Target, a DUF2147 domain-containing protein from Gammaproteobacteria: MRIIIVSTLLLSLTALAENSKDPSGLWNTFGNDGTLKSSVNVSVDNNQLFGIVNNLYNTTENNPVCLKCEGSLKGKPVLGMQVINGLRLKDDVWQKGTLLDPESGNTYKGKVWVDGDILYVRGYIGFVYQTQIWQRATTMP

Starting binder, a nanobody (VHH): QVQLQESGGGLVQPGGSLRLSCAASGTDFSRNVMGWYRQAPGKERELVASIFAGDVTKYAESVEGRFTISRDNVKNTLYLQMNSLKPEDTAMYYCRDLNTQSWGQGTQVTVSS

Predicted structure:
Amino acid sequence: MRIIIVSTLLLSLTALAENSKDPSGLWNTFGNDGTLKSSVNVSVDNNQLFGIVNNLYNTTENNPVCLKCEGSLKGKPVLGMQVINGLRLKDDVWQKGTLLDPESGNTYKGKVWVDGDILYVRGYIGFVYQTQIWQRATTMP
Amino acid sequence: QVQLQESGGGLVQPGGSLRLSCAASGTDFSRNVMGWYRQAPGKERELVASIFAGDVTKYAESVEGRFTISRDNVKNTLYLQMNSLKPEDTAMYYCRDLNTQSWGQGTQVTVSS
Repeated sequence: MRIIIVSTLLLSLTALAENSKDPSGLWNTFGNDGTLKSSVNVSVDNNQLFGIVNNLYNTTENNPVCLKCEGSLKGKPVLGMQVINGLRLKDDVWQKGTLLDPESGNTYKGKVWVDGDILYVRGYIGFVYQTQIWQRATTMP
Repeated sequence: QVQLQESGGGLVQPGGSLRLSCAASGTDFSRNVMGWYRQAPGKERELVASIFAGDVTKYAESVEGRFTISRDNVKNTLYLQMNSLKPEDTAMYYCRDLNTQSWGQGTQVTVSS
């Protein structure tokens, strides 16, 4: 009489733990009035964090552009624009790179960290900062 | 379809308290950003409080310290505890799923002596 118990569940446990600390994926951004503004596709490549505008919501304009951006970004489409630029992981915080705000055209030194379904996105001018909260997207058009 | 139904509004004296509820269906309630808005007569609708995953909350400055947003993910119900109510809190209060941008129908809160 043989009972064969195959334990194949070990792989599923590692996948769950990886999601809670992984900044990769689609993130929703909200205006101060709670309006869903955009989604951003966040990825890690060569130990650097990048974010690219994936979608824009609640806009009447067809293909909005960054009118206030400087240099080569001035007048470029916001859709597909890179808004997280080359942050590197140090002490559980992505840093040593820049954030772009397409509405103001401003670039900031950035710190980014993940806590499950929350992405904290902090931009600096000198020692003064503001932190945005981005929410991991579940299913978005 | 997302459906949101507010309740708990009513008439209350200044300094009183009310608790608003919003029953939600058709939404990924535990993972979505939920919010309470209000609209006073003749004014624009304003965000009062929002709650993110992990129960991270944000409040309008006018209500911070007096109002508390919370939720019960088992019952799919959003709450707004409103304490120390003032006449300027008089408004129609709306529940909103900020991911889907869906609105409830509203519940009236009137703060009057």

The site combined strand residues of the target, including F30, I118, I133 and Q135, with loop residues such as D33 to L36, N58 and D117. Numbering is sequential along each chain, not by an antibody scheme. All structures and binding effects here were predicted, and none was measured.

In the starting model, binder R31 in CDR1 formed a salt bridge with target D117 and a backbone hydrogen bond to target Q135, while binder V33 lay against target F30 and Q135. In CDR2, F52, A53 and K58 covered the target's I118/I133 patch, and A53 also hydrogen-bonded to target Q135 through its backbone. Framework residues Y37 and L47 met target D33. In CDR3, L98 rested on target F30 and G34, and Q101 on target T35 and L36.

Each trial was built on and compared with the reference, meaning the best design up to that point.

## Trial 1

Relative to the starting design, F52Y strengthened the predicted association with the target. The phenylalanine in CDR2 had rested on target I118 and I133, and the tyrosine kept those contacts while also reaching target F30 and Q135. Tyrosine retains a ring suited to hydrophobic neighbours and adds a polar tip, so broader coverage of this mixed surface may explain the gain. F52Y was carried forward in the new reference.

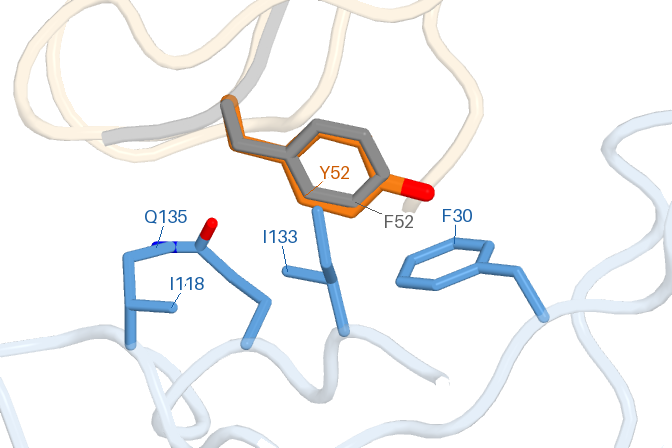
F52Y beside target F30, I118, I133 and Q135, with the old side chain in gray, the new one in orange and target residues in blue. Each close-up shows one of several predicted models, with close polar atoms joined by dashes; some don't hold up in repeat predictions, and the text doesn't count them.

## Trial 2

Carrying R96Y, the binder was predicted to attach much less firmly. R96 in CDR3 had only grazed target D33 and G34, yet the tyrosine variant could not be placed reliably on the target. So light a contact did not explain the loss. The arginine may have offered a useful charge near D33 or supported the shape of CDR3. The reference stood.

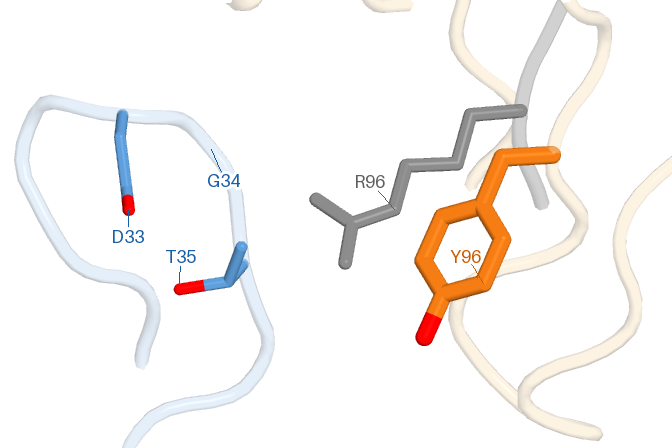
R96Y with target D33, G34 and T35.

## Trial 3

A53H+V56L+R96K likely made the binder far looser than the reference, by prediction, and was dropped. Binder A53 had made a backbone hydrogen bond to target Q135, V56 had skimmed target I118, Y120 and I133, and R96 had lain near target D33. No dependable binding mode emerged. Lysine preserved the charge at 96, but with two CDR2 side chains enlarged at once, its effect could not be separated.

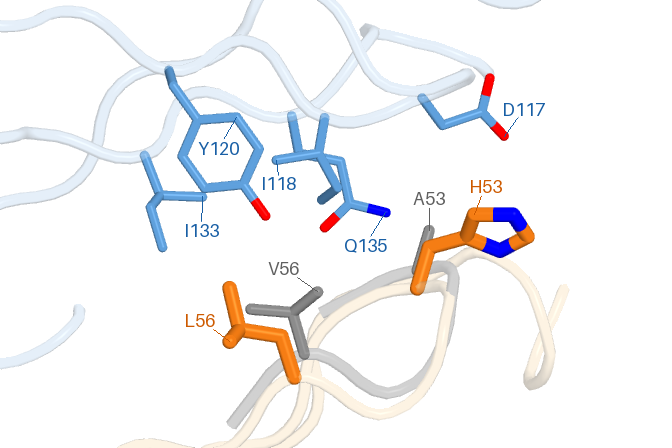
A53H and V56L with target D117, I118, Y120, I133 and Q135.

## Trial 4

The binder bearing Y52I+A53Y+Q101W was expected to stick far worse than the reference. The changes removed the ring lying across target F30 and I133, added bulk beside target Q135, and replaced Q101, which in the reference touched target T35 and L36 and hydrogen-bonded to target N58. Any of these could have left the variant without a well-defined position, and none was kept.

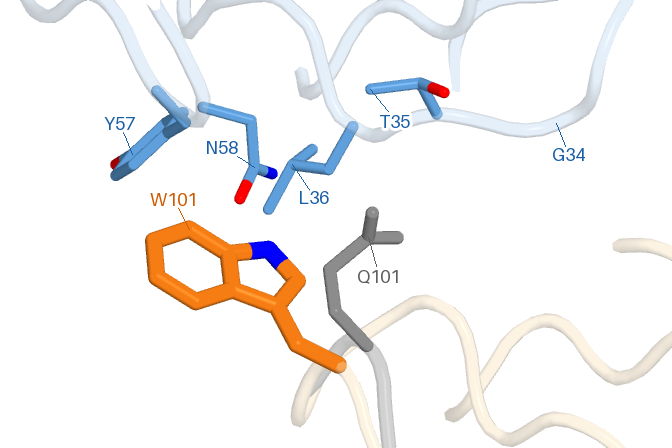
Q101W, laid onto the earlier design's pose, with target G34, T35, L36, Y57 and N58.

## Trial 5

After V56L+R96Y+L98F, the binder showed a large loss in predicted affinity. Binder L98 had sat against target F30 and G34, whereas V56 and R96 had made only marginal contact. The model gave no trustworthy complex. R96Y had done the same alone, so the result said little about the other two changes, and the reference remained.

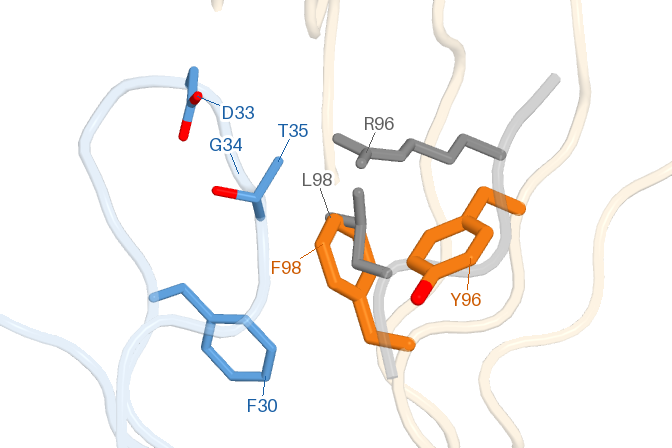
L98F and R96Y with target F30, D33, G34 and T35.

## Trial 6

The K58G+Q101R change seemed to hurt predicted binding badly. Glycine removed the binder side chain that had leaned on target I133, and arginine put a longer, positive group where glutamine had hydrogen-bonded to target N58. The variant's placement was uncertain, so either change or both could have been responsible. It was set aside.

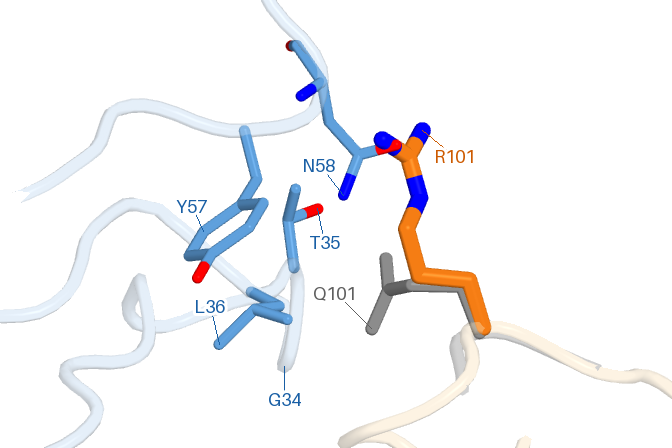
Q101R, laid onto the earlier design's pose, with target G34, T35, L36, Y57 and N58.

## Trial 7

Relative to the reference, Y52H+Q101Y greatly weakened the computed association. Histidine offered a smaller, more polar ring to target F30, I118 and I133, while tyrosine replaced the amide that had bonded to target N58. No reliable arrangement was found. Poorer coverage of the hydrophobic patch was a plausible cause, but neither change was isolated, and neither was adopted.

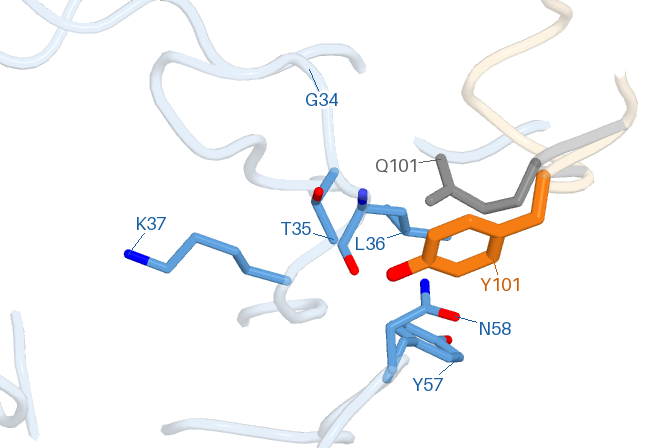
Q101Y, laid onto the earlier design's pose, with target G34, T35, L36, K37, Y57 and N58.

## Trial 8

Carrying D28I+R96S+L98F, the binder was modelled as attaching far less firmly. Binder D28 in CDR1 had brushed target T138 and M140, R96 had brushed target D33 and G34, and L98 had rested on target F30 and G34. The variant had no clear docking position and was discarded. It fitted the idea that R96 mattered more than its contacts suggested, although the other changes left this open.

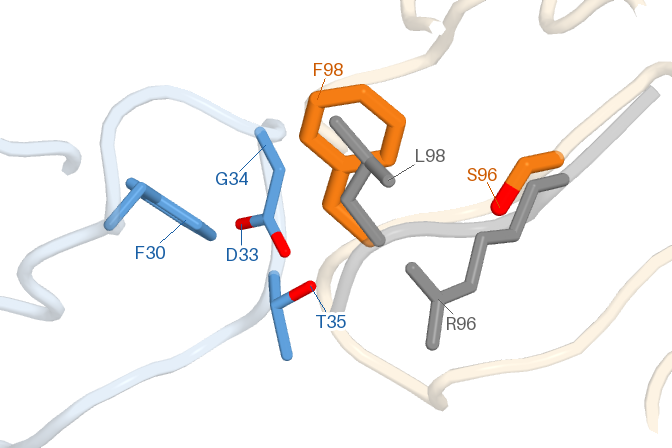
L98F and R96S with target F30, D33, G34 and T35.

## Trial 9

Q101H alone was predicted to make the binder much looser. The glutamine had lain along target T35, L36 and N58 and hydrogen-bonded to N58, and with histidine the complex could no longer be modelled convincingly. Histidine can also form hydrogen bonds, but its shorter, stiffer side chain may have missed the geometry needed in this version of CDR3. The reference kept Q101.

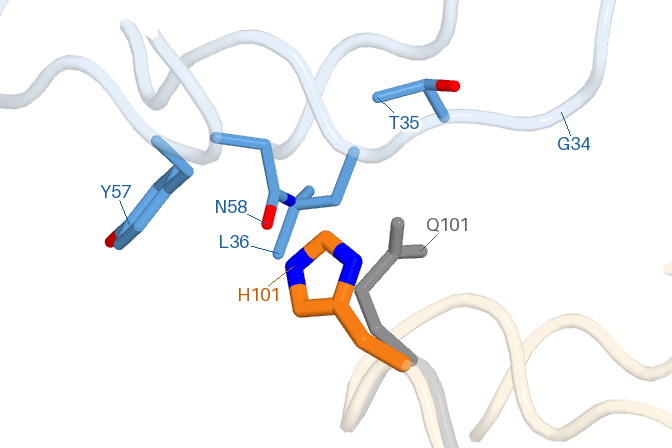
Q101H, laid onto the earlier design's pose, with target G34, T35, L36, Y57 and N58.

## Trial 10

The binder bearing D28T+R31Y+Q101H stuck far worse than the reference in the prediction. Tyrosine could not reproduce the salt bridge from binder R31 to target D117, while binder D28 had little contact to lose. The binding mode was unresolved, as with Q101H alone, so the cost of removing the salt bridge remained unknown. Nothing was carried forward.

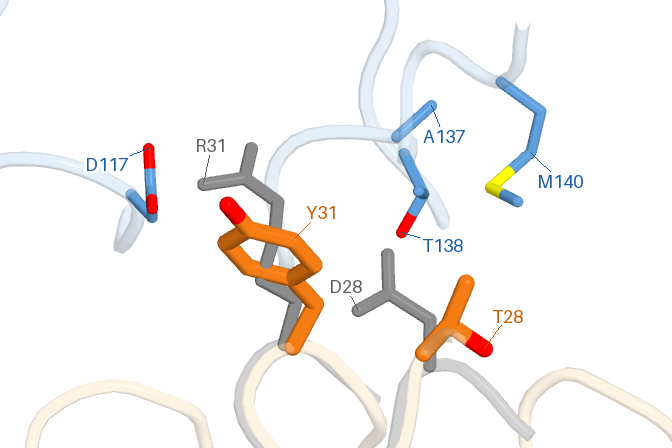
R31Y and D28T, laid onto the earlier design's pose, with target D117, A137, T138 and M140.

## Trial 11

After A53E+V56D+N99K, computed affinity fell far below that of the reference. Binder A53 had bonded to target Q135, V56 had bordered target I118, Y120 and I133, and N99 in CDR3 had lightly touched target N28, F30 and L36. No credible complex formed in the model. Placing charges beside largely hydrophobic surfaces may have been costly, since charged groups resist losing their water. The reference was unchanged.

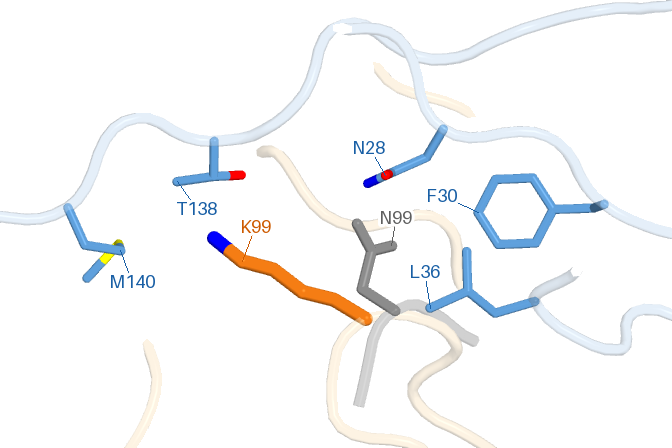
N99K, laid onto the earlier design's pose, with target N28, F30, L36, T138 and M140.

## Trial 12

The N32Y+Q101M change appeared to hurt predicted binding severely. Binder N32 in CDR1 had only just reached target T138, and Q101 had hydrogen-bonded to target N58. Methionine has a similar length to glutamine but lacks its amide. That loss, or the new bulk in CDR1, might explain why the variant found no settled position. It was not retained.

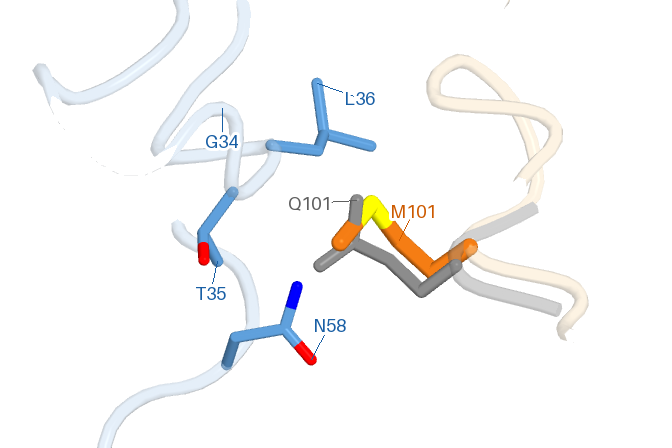
Q101M with target G34, T35, L36 and N58.

## Trial 13

Relative to the reference, D28N+L98R weakened the predicted association, and the binder sat differently on the target. Binder L98 had contacted target F30 and G34. The arginine instead formed a salt bridge with target D117, touched target I118, and made hydrogen bonds to the backbone of target D115 and, through its own backbone, to target Y120. The new asparagine at binder position 28 made no lasting contact. These attractive polar interactions belonged to another binding mode and apparently did not compensate for leaving the original one, so the reference stayed.

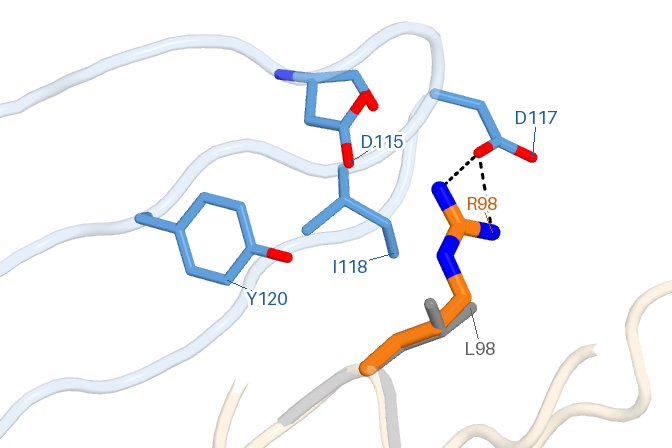
L98R with target D115, D117, I118 and Y120, the old binder laid onto the new pose.

## Trial 14

Carrying N99I+Q101E, the binder was predicted to attach much more firmly. Where asparagine had only skirted target N28, F30 and L36, isoleucine rested against F30, a natural partner for a hydrophobic side chain. Glutamate, close to glutamine in shape, kept the hydrogen bond to target N58, although the contacts with target T35 and L36 lapsed. Neither change could be credited alone, and both entered the new reference.

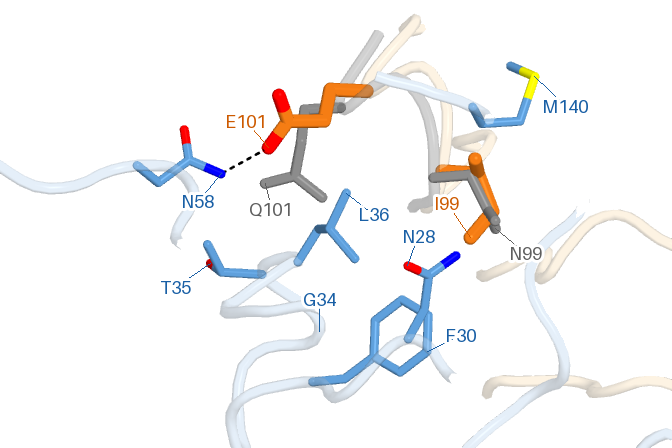
Q101E and N99I with target N28, F30, G34, T35, L36, N58 and M140.

## Trial 15

V56F+K58L+I99Y was computed to make the binder far looser than the reference. It put a ring at the edge of target I118, Y120 and I133, replaced the lysine lying on target I133, and exchanged the isoleucine on target F30 for a larger aromatic. The variant could not be positioned with any certainty, and the former contacts did not single out a cause. More hydrophobic bulk was no guarantee of a better fit, and the reference stood.

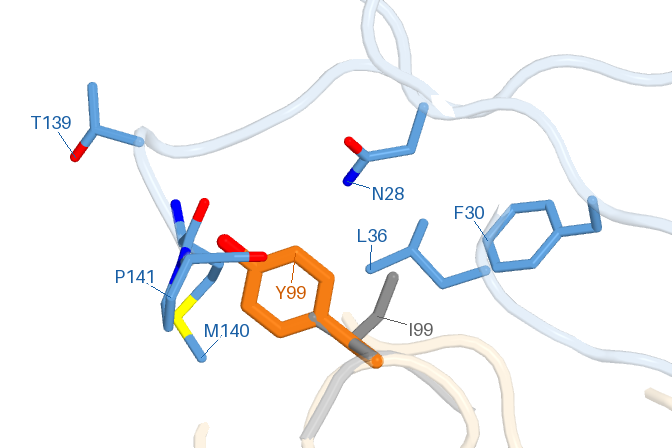
I99Y, laid onto the earlier design's pose, with target N28, F30, L36, T139, M140 and P141.

## Trial 16

The binder bearing L98A+I99Y+E101Y was expected to stick better than the reference. Binder L98 had by then touched only target G34, whereas the alanine lay against target F30 and T35 and formed a backbone-to-backbone hydrogen bond with target L36. Position 99 moved its contact from target F30 to L36, and Y101 leaned on target N58 in place of the hydrogen bond. Binder R31 also gained a hydrogen bond to the backbone of target R136.

A smaller side chain at 98 may have let CDR3 approach more closely and accommodate both tyrosines. Each tyrosine had appeared in a poor variant before, so their value may have depended on the accompanying changes. All three were carried forward.

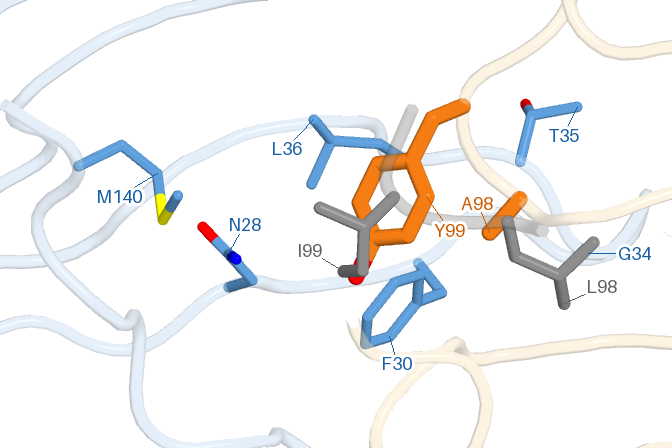
I99Y and L98A with target N28, F30, G34, T35, L36 and M140.

## Trial 17

After V56I, the binder showed rough parity with the reference in predicted affinity. Like valine, isoleucine only grazed target I118, Y120 and I133, suggesting that the extra carbon found little to fill. Binder Y99 picked up a contact with target P141 without evident benefit. The reference kept V56.

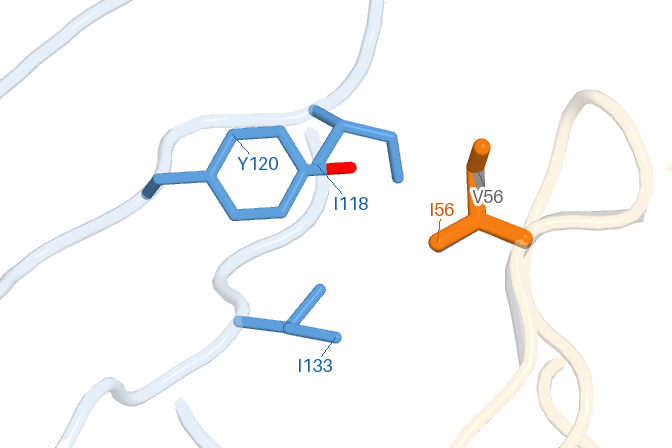
V56I with target I118, Y120 and I133.

## Trial 18

The D28F+Y52F+Y99L change seemed to hurt modelled binding heavily. Binder D28 had made no persistent contact, Y52 had covered target F30 and I133, and Y99 had rested on target L36. The variant lacked a reliable binding mode and was dropped. Undoing F52Y may have contributed, but the starting design had docked with F52, so that alone was an incomplete explanation.

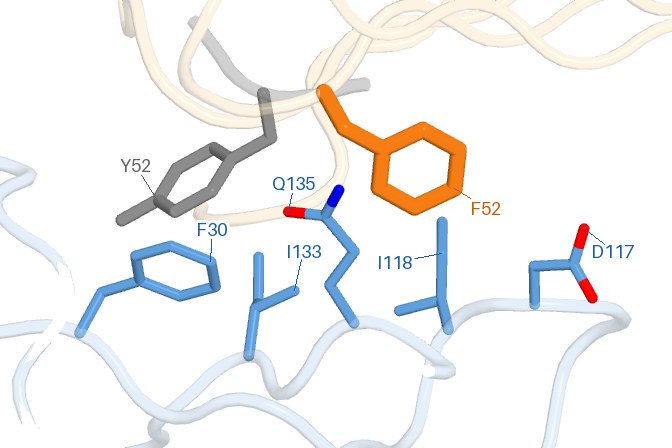
Y52F with target F30, D117, I118, I133 and Q135.

## The final design

The best design overall came from trial 16 and differed from the start by F52Y+L98A+N99Y+Q101Y. It was predicted to bind far better than the starting nanobody, with a confidently modelled interface.

Final sequence: QVQLQESGGGLVQPGGSLRLSCAASGTDFSRNVMGWYRQAPGKERELVASIYAGDVTKYAESVEGRFTISRDNVKNTLYLQMNSLKPEDTAMYYCRDAYTYSWGQGTQVTVSS

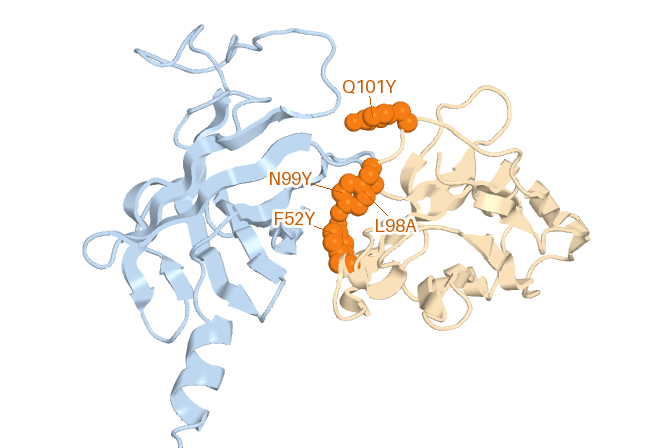
The whole final complex, with the target in pale blue, the binder in pale orange and the side chains that differ from the start as orange spheres.

## What the target wants

The predictions favored tyrosine at binder position 52, over target F30 and I133, the only gain traced to a single change. In CDR3 they favored a small residue at 98, with its backbone paired to target L36, together with tyrosines at 99 and 101 against target L36 and N58. With L98 in place, an alternative was hydrophobic I99 on target F30 plus E101 bonded to target N58. These were supported as combinations rather than as interchangeable parts.

The rest of the modelled interface rested on retained binder residues: positively charged R31 at target D117, Q135 and R136, small V33 and A53 against target Q135, and framework Y37 and L47 at target D33. Their individual contributions were not isolated. Binder position 56 accepted valine or isoleucine about equally.

The predictions argued against R96Y and Q101H, each damaging alone, and every variant that replaced R96 fared poorly despite its slight contact. On the weaker evidence of combined changes, they also discouraged larger residues at binder position 53, charge or a ring at 56, replacing K58, phenylalanine or arginine at 98, and lysine at 99.